# Mutating a minibinder against a Selenomonas hemerythrin domain protein

The binder covered a mostly helical surface of a hemerythrin domain-containing protein from Selenomonas, where a hydrophobic patch lay between charged and polar side chains. The starting design was an 86-residue minibinder.

Target sequence, possibly one domain of the full protein: MYLELLVDHHTSIHSLLKQLSAFTSASMLAANAEEASRAISRLAGLLTVHLAAEDKFLYPSLARSEDEHIRTTAARFDEEMGHLASAFLSYKDAWMTPTKIRQNPAACLDATKEVLAALQERLGREDAQLYPLLQD

Starting binder: SRRSREELFRELRRLIRAAKNPKKRRTALRKLWQLFGDIAGESFAGEYREILREIIKIFEEIREEYKDDPELAEIMDGFIEILRDL

The binder's helix 2 ran from the target's acidic Glu4 and Asp8, past His9 and Val49, toward Met96. Its helix 4 lay against target Ala52, Ala53, Lys56 and Phe57. All complexes were predicted structures, and all effects on binding were computed from them rather than measured. Each variant was compared with its parent, the best design up to that point, and every mutation was in the binder.

## 1. Positions 30 and 81

Arg30→Ile with Glu81→Gly had a roughly neutral predicted effect. In helix 2, Ile30 still touched target Asp8 but could not form arginine's salt bridge. In helix 4, Gly81 gave up the salt bridge to target Lys56. Neither charge pair seemed essential, perhaps because water competes for such groups. The parent was kept.

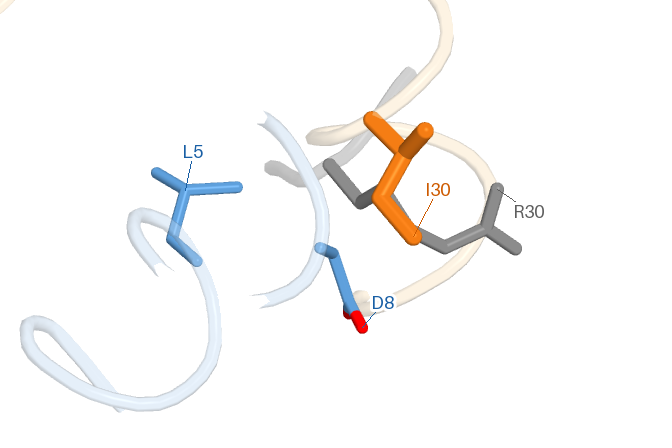
Arg30→Ile near target Leu5 and Asp8, with the old side chain in gray, the new one in orange and target residues in blue. In every panel, a dashed line is a polar contact in that particular model; the text goes by what most predictions agree on, which may be fewer bonds.

## 2. Positions 26 and 29

For Arg26→Asp and Leu29→Pro, the predicted effect was strongly negative, and the binder could not be placed reliably. Arg26 had formed salt bridges with target Glu4 and Asp8, while Leu29 had rested on target Met1 and Leu5. Aspartate could repel those acids and proline could disrupt helix 2, so either might explain the result. The variant was dropped.

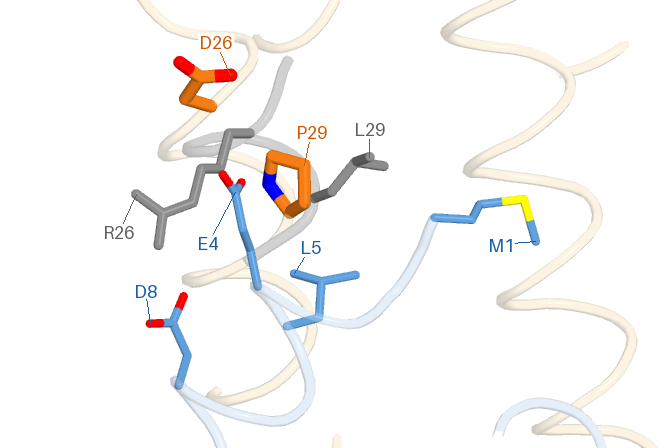
Arg26→Asp and Leu29→Pro with target Met1, Glu4, Leu5 and Asp8.

## 3. Positions 33, 74 and 78

Trp33→Asn, Glu74→Asp and Gly78→Leu together had a positive predicted effect. Asn33 kept the hydrogen bond to target His9 but gave up tryptophan's contact with target Val49 and Ala53. From helix 4, Leu78 spread over target Ala52, Ala53, Lys56 and Phe57, where glycine had offered almost nothing. Asp74 hydrogen-bonded to target Tyr2 and touched Phe57. Leucine may have taken over the hydrophobic packing as position 33 shrank, though no mutation was isolated. This variant became the parent.

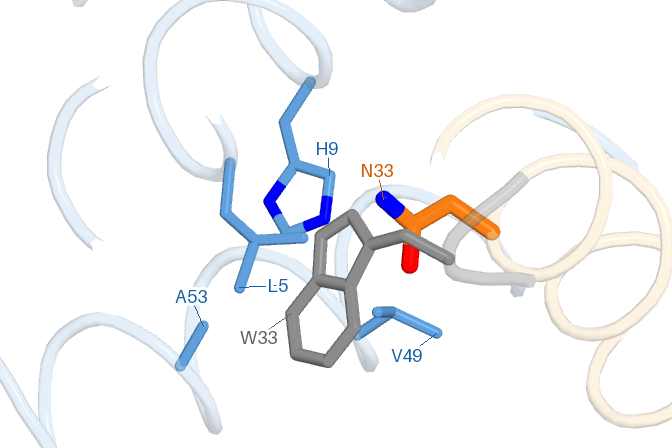
Trp33→Asn with target Leu5, His9, Val49 and Ala53.

## 4. Positions 40 and 45

The predicted effect of Ala40→Val and Ala45→Met, both in helix 2, was positive. Val40 kept alanine's contact with target Gly45 and extended to Thr48. Met45 lay against target Ser41 and Met96, whereas alanine had only grazed Met96. The larger nonpolar side chains probably filled spare room along the target helix. Both were carried forward.

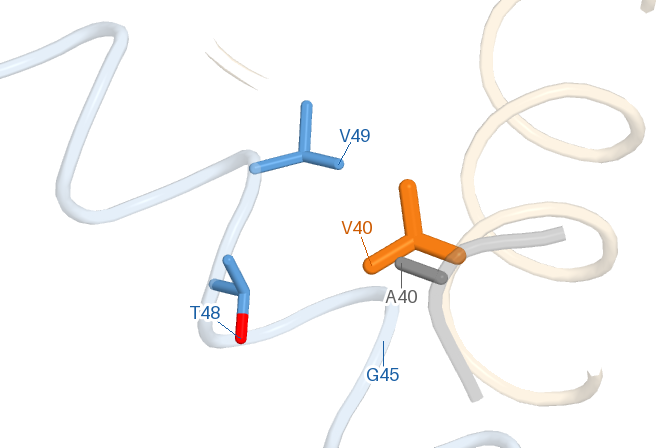
Ala40→Val beside target Gly45, Thr48 and Val49.

## 5. Positions 29 and 44

Pairing Leu29→Phe with Phe44→Met gave a positive predicted effect. Phe29 left target Met1 and only brushed Leu5. Met44 stayed on target Ala44 and exchanged Lys92 and Met96 for Thr48, while binder Val40 reached target Val49. Flexible methionine may have seated helix 2 better than a rigid ring. The contacts were not a full explanation, since binder Arg26 also lost its salt bridge to target Asp8. The pair entered the parent.

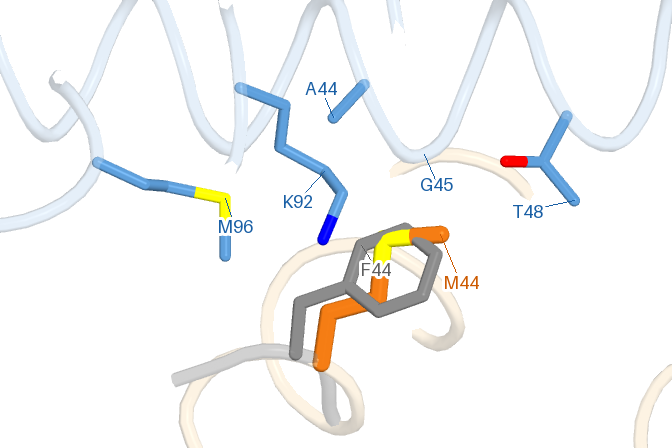
Phe44→Met among target Ala44, Thr48, Lys92 and Met96.

## 6. Positions 26 and 33

Arg26→Leu plus Asn33→Thr left predicted binding essentially unchanged. Leu26 lost the salt bridge to target Glu4 and found no lasting partner. Thr33 touched target His9 without asparagine's hydrogen bond. Both polar interactions appeared dispensable in this parent, possibly offset by binder Phe29 reaching target Met1 and binder Arg30 returning to target Asp8. Neither mutation was retained.

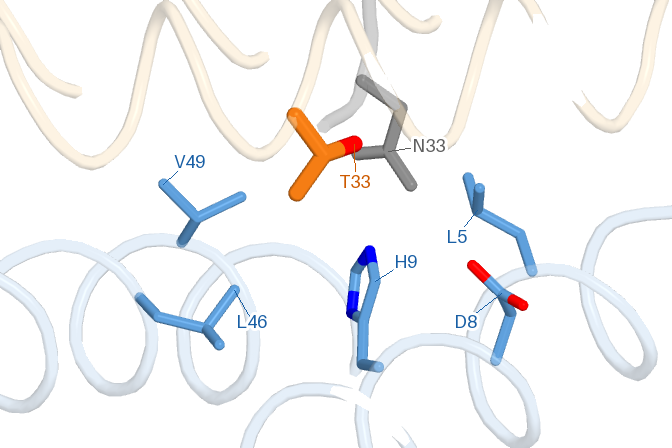
Asn33→Thr near target Leu5, Asp8, His9 and Val49.

## 7. Positions 75 and 78

With Ile75→Leu and Leu78→Trp in helix 4, the predicted effect was negative. Ile75 had touched target Tyr2, Leu5 and Phe57, but Leu75 reached only Met1. Trp78 left target Ala52 and Lys56 for Tyr2 and Leu5. The binder settled in a different position, and its Phe36 and Val40 came off target Val49. The indole may have been too bulky for the space leucine had filled. The parent stood.

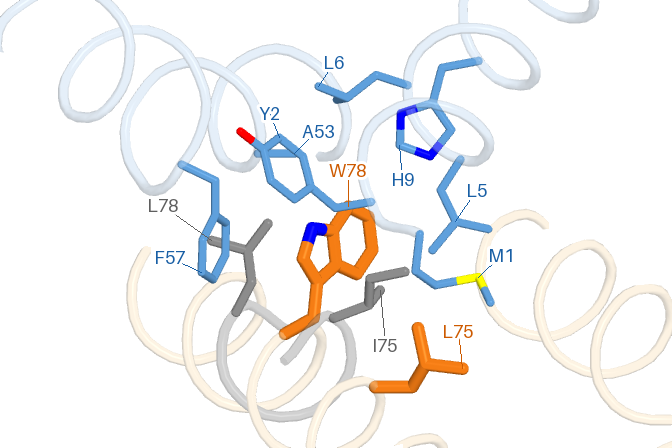
Leu78→Trp and Ile75→Leu near target Met1, Tyr2, Leu5, Ala53 and Phe57, with the old binder laid onto the new pose.

## 8. Positions 30 and 75

Arg30→Lys and Ile75→Gln had a positive effect on predicted binding. Lys30 lay along target Asp8 and Thr11, where arginine had only skimmed Asp8. Gln75 kept target Leu5 but released Tyr2 and Phe57. Binder Arg26 regained its salt bridge to target Asp8, and a close approach between binder Arg2 and target Arg38 disappeared. A better arrangement of charges may have outweighed the lost hydrophobic contact. This became the new parent.

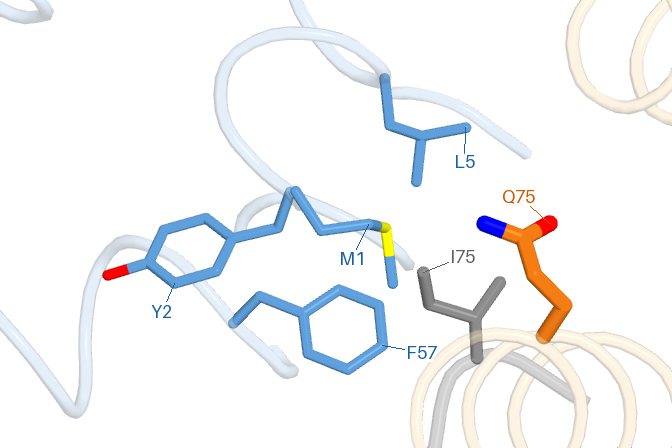
Ile75→Gln with target Met1, Tyr2, Leu5 and Phe57.

## 9. Positions 71, 75 and 77

Three helix 4 mutations, Glu71→Asp, Gln75→Asn and Asp77→Pro, had a strongly negative predicted effect. Asp71 still touched target Met1, but the shorter Asn75 scarcely reached target Leu5. Pro77 lost a marginal contact with target Lys56, and binder Arg26 lost its salt bridge to target Asp8. Proline cannot donate a backbone hydrogen bond and may have strained the helix, although the other two mutations remained suspects. All three were discarded.

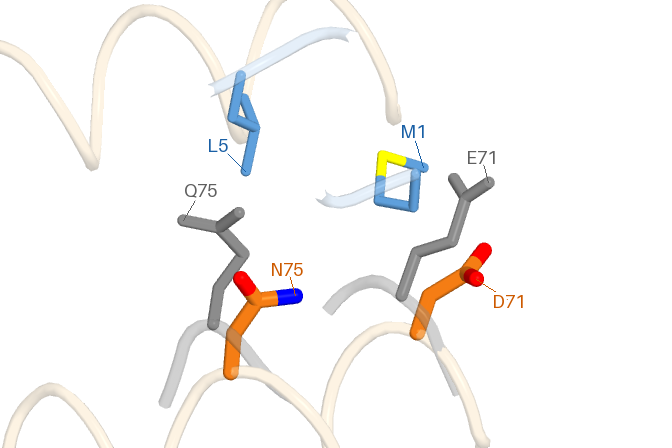
Gln75→Asn and Glu71→Asp beside target Met1 and Leu5.

## 10. Positions 41, 42 and 71

Gly41→Ser, Glu42→Lys and Glu71→Asp were strongly negative in their predicted effect. Binder Gly41 had made a backbone hydrogen bond to target Ser41, and the new serine bonded to that residue too, including its backbone. Lys42 had no lasting partner, where glutamate had grazed target Ser41. Asp71 stayed on target Met1. Serine may have crowded a close approach between helices, but the contacts did not identify a cause. The parent was unchanged.

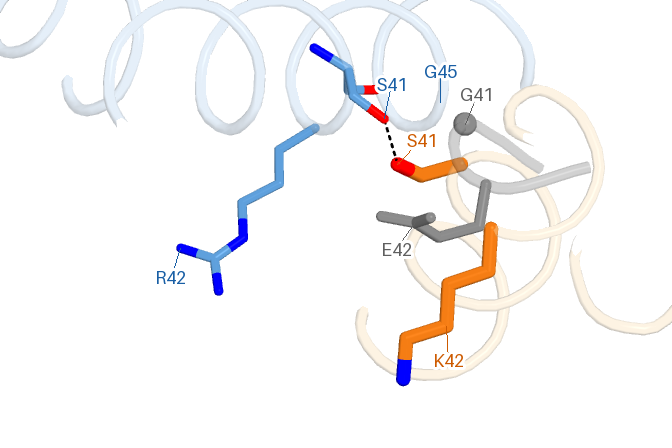
Gly41→Ser and Glu42→Lys opposite target Ser41, Arg42 and Gly45.

## 11. Positions 17 and 35

Arg17→Glu in helix 1 and Leu35→Phe in helix 2 made no appreciable difference to predicted binding. Neither position engaged the target before or after, which probably explained the tolerance. Binder Lys30 nevertheless came off target Thr11, and binder Gln75 off target Leu5, suggesting that these contacts could lapse at little cost. The variant was not adopted.

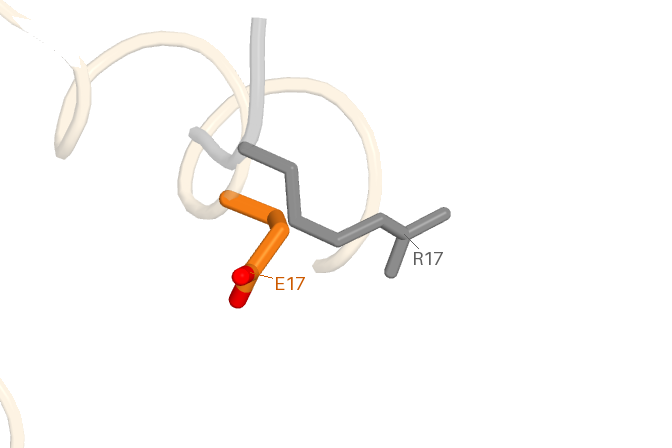
Arg17→Glu, with no target residue near enough to be drawn.

## 12. Positions 36 and 38

The predicted effect of Phe36→Ile with Asp38→Glu was neutral. Ile36 kept the contact with target Val49, so an aromatic ring seemed unnecessary there. Glu38 retained the charge but lost aspartate's salt bridge to target Arg42. New contacts, including binder Leu78 with target Phe57, may have compensated. The parent remained in place.

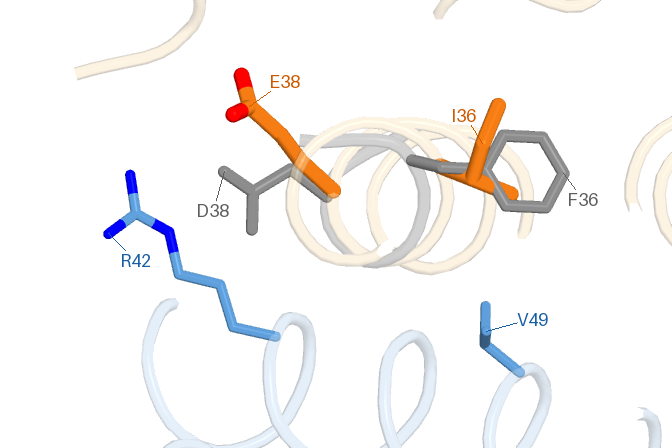
Phe36→Ile and Asp38→Glu with target Arg42 and Val49.

## 13. Positions 78 and 81

Introducing Leu78→Arg and Glu81→Lys had a negative predicted effect. Arg78 abandoned target Ala52, Ala53 and Lys56 for Tyr2 and Phe57. Lys81 put a positive charge against target Lys56 in place of a salt bridge, and the binder moved on the surface. Since that bridge had been expendable in variant 1, lost leucine packing or charge repulsion seemed the likelier cause. Neither mutation was kept.

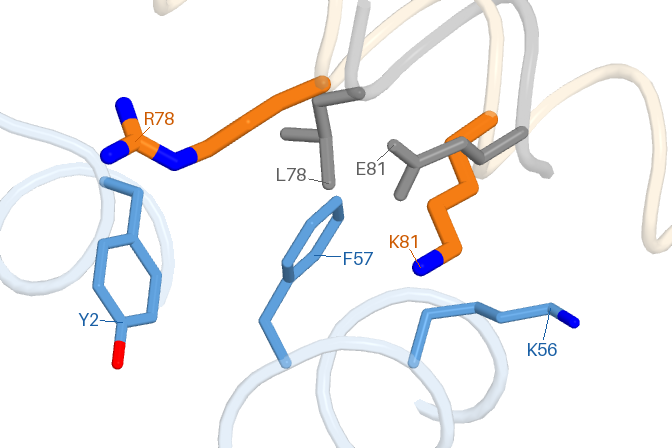
Leu78→Arg and Glu81→Lys near target Tyr2, Lys56 and Phe57, with the old binder laid onto the new pose.

## 14. Positions 34 and 38

Gln34→Asn and Asp38→Glu together had a negligible predicted effect. The shorter amide at 34 still hydrogen-bonded to target Ser12, though it packed less closely. Glu38 again failed to bridge to target Arg42, further evidence that this interaction contributed little. The parent was retained.

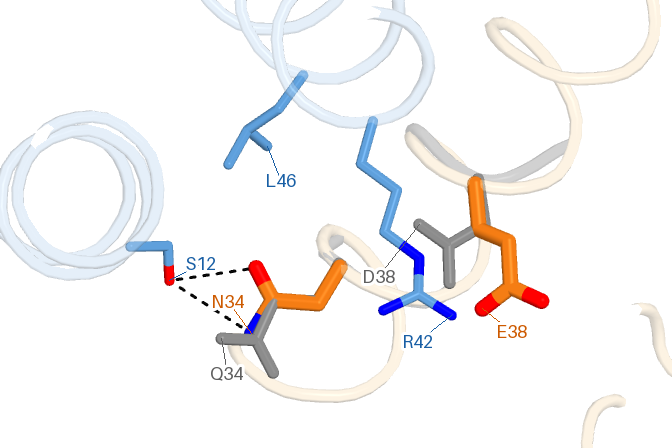
Gln34→Asn and Asp38→Glu with target Ser12, Arg42 and Leu46.

## 15. Positions 37, 38 and 71

For Gly37→Ala, Asp38→Thr and Glu71→Lys, the predicted effect was negative. Ala37 pressed against target Leu46, which glycine had only skirted. Thr38 lost target Arg42, and Lys71 moved from target Met1 to Tyr2. Binder Arg26 also lost its bridge to target Asp8. Given the neutral Glu38 variants, the missing Arg42 bridge was an unlikely sole cause; crowding at 37 or the altered charges may have mattered. The variant was set aside.

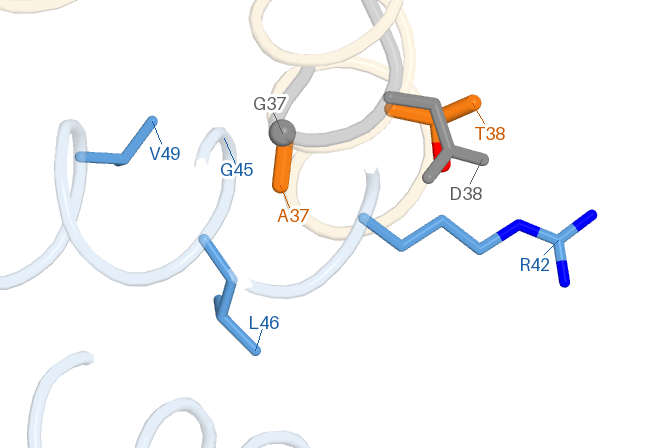
Gly37→Ala and Asp38→Thr facing target Arg42, Gly45, Leu46 and Val49.

## 16. Positions 33 and 82

Asn33→Val combined with Ile82→Val produced a large negative predicted effect. Val33 touched target His9 without a hydrogen bond. Val82 slid from target Val49 and Ala52 to Ala53 and Phe57 as the binder repositioned, and binder Gln34 lost its bond to target Ser12. Similarly shaped threonine had been tolerated at 33, so the loss of all polarity there, or the shorter side chain at 82, may have been responsible. The parent stayed.

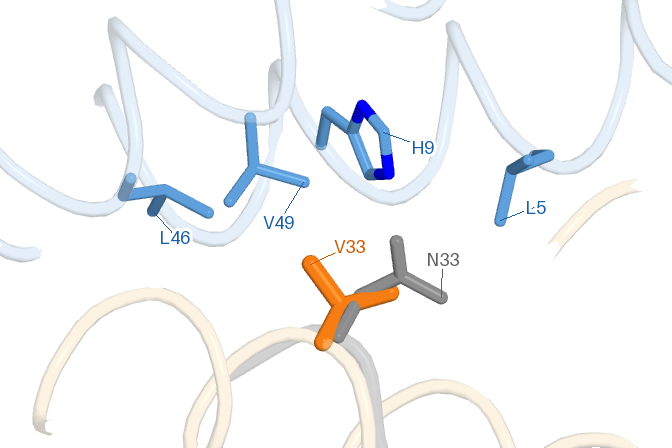
Asn33→Val near target Leu5, His9, Leu46 and Val49.

## 17. Positions 26, 38 and 77

Arg26→Ser, Asp38→Gly and Asp77→Glu had a strongly negative predicted effect. Ser26 offered only a hydrogen bond to target Glu4 in place of salt bridges to Glu4 and Asp8. Gly38 lost target Arg42, while Glu77 remained marginal to target Lys56. Earlier variants had tolerated lost bridges at 26 or 38, so losing them together, or loosening helix 2 with glycine, may have been the problem. None was carried forward.

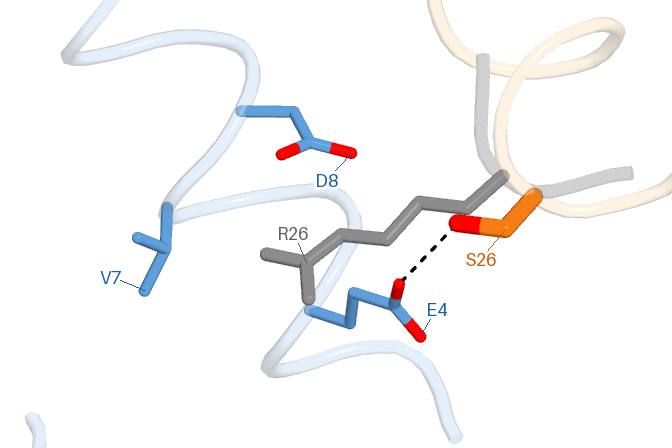
Arg26→Ser beside target Glu4, Val7 and Asp8.

## 18. Positions 26, 77 and 82

With Arg26→His, Asp77→Trp and Ile82→Arg, the predicted effect was strongly negative, and no dependable binding arrangement emerged. Mostly uncharged histidine replaced the partner of target Glu4 and Asp8, and tryptophan added bulk near target Lys56. Arginine put a charge where isoleucine had met target Val49 and Ala52, a plausible but unproven cause. The variant was dropped.

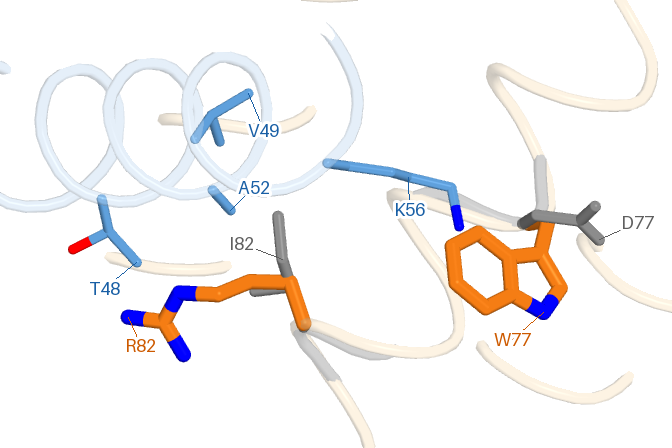
Asp77→Trp and Ile82→Arg near target Thr48, Val49, Ala52 and Lys56, with the variant laid onto the parent's pose.

## 19. Positions 40 and 71

The predicted effect of Val40→Ile and Glu71→Asp was strongly negative. Ile40 still met target Gly45 and Thr48, and Asp71 still met target Met1, so their contacts gave no explanation. Isoleucine may have overfilled a tight space. However, all three variants containing Asp71 had fared much worse, which cast suspicion on that mutation without isolating it. The parent was kept.

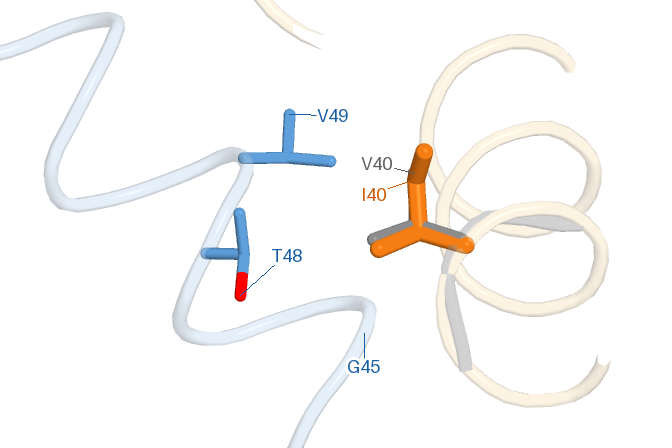
Val40→Ile against target Gly45, Thr48 and Val49.

## The resulting design

Variant 8 was the best overall. It ranked far above the starting design, and its interface was predicted with confidence. It carried Leu29→Phe, Arg30→Lys, Trp33→Asn, Ala40→Val, Phe44→Met, Ala45→Met, Glu74→Asp, Ile75→Gln and Gly78→Leu.

Final binder: SRRSREELFRELRRLIRAAKNPKKRRTAFKKLNQLFGDIVGESMMGEYREILREIIKIFEEIREEYKDDPELADQMDLFIEILRDL

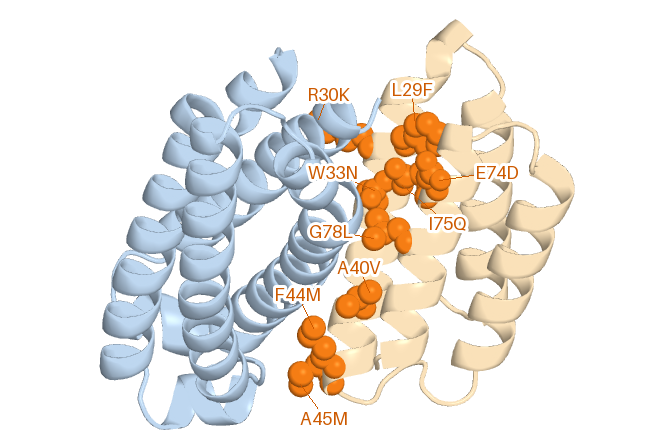
The final complex, with the target in pale blue, the binder in pale orange and side chains that differ from the start as orange spheres.

## What the predictions favored on this target

The predictions favored medium-sized nonpolar side chains over the target's hydrophobic patch. Binder Leu78 covered target Ala52 and Ala53, while binder Ile82 and either phenylalanine or isoleucine at 36 met target Val49. Further along, binder Val40, Met44 and Met45 covered target Ala44, Gly45, Thr48 and Met96, with glycine retained at binder positions 37 and 41, close to the target helix.

Polar groups suited the border. Binder Arg26 and Lys30 faced the acidic stretch at target Glu4 and Asp8, a small polar residue at 33 met target His9, and an amide at 34 bonded to target Ser12. Binder Glu71 and Gln75 lay against target Met1 and Leu5. The salt bridges from binder Asp38 and Glu81 to target Arg42 and Lys56 each appeared dispensable.

The predictions disfavored variants with proline in either contacting helix, tryptophan or arginine at 78, valine or arginine at 82, aspartate at 71, or like charges facing target Glu4, Asp8 or Lys56. Because mutations always came in groups, these preferences were inferences from combinations.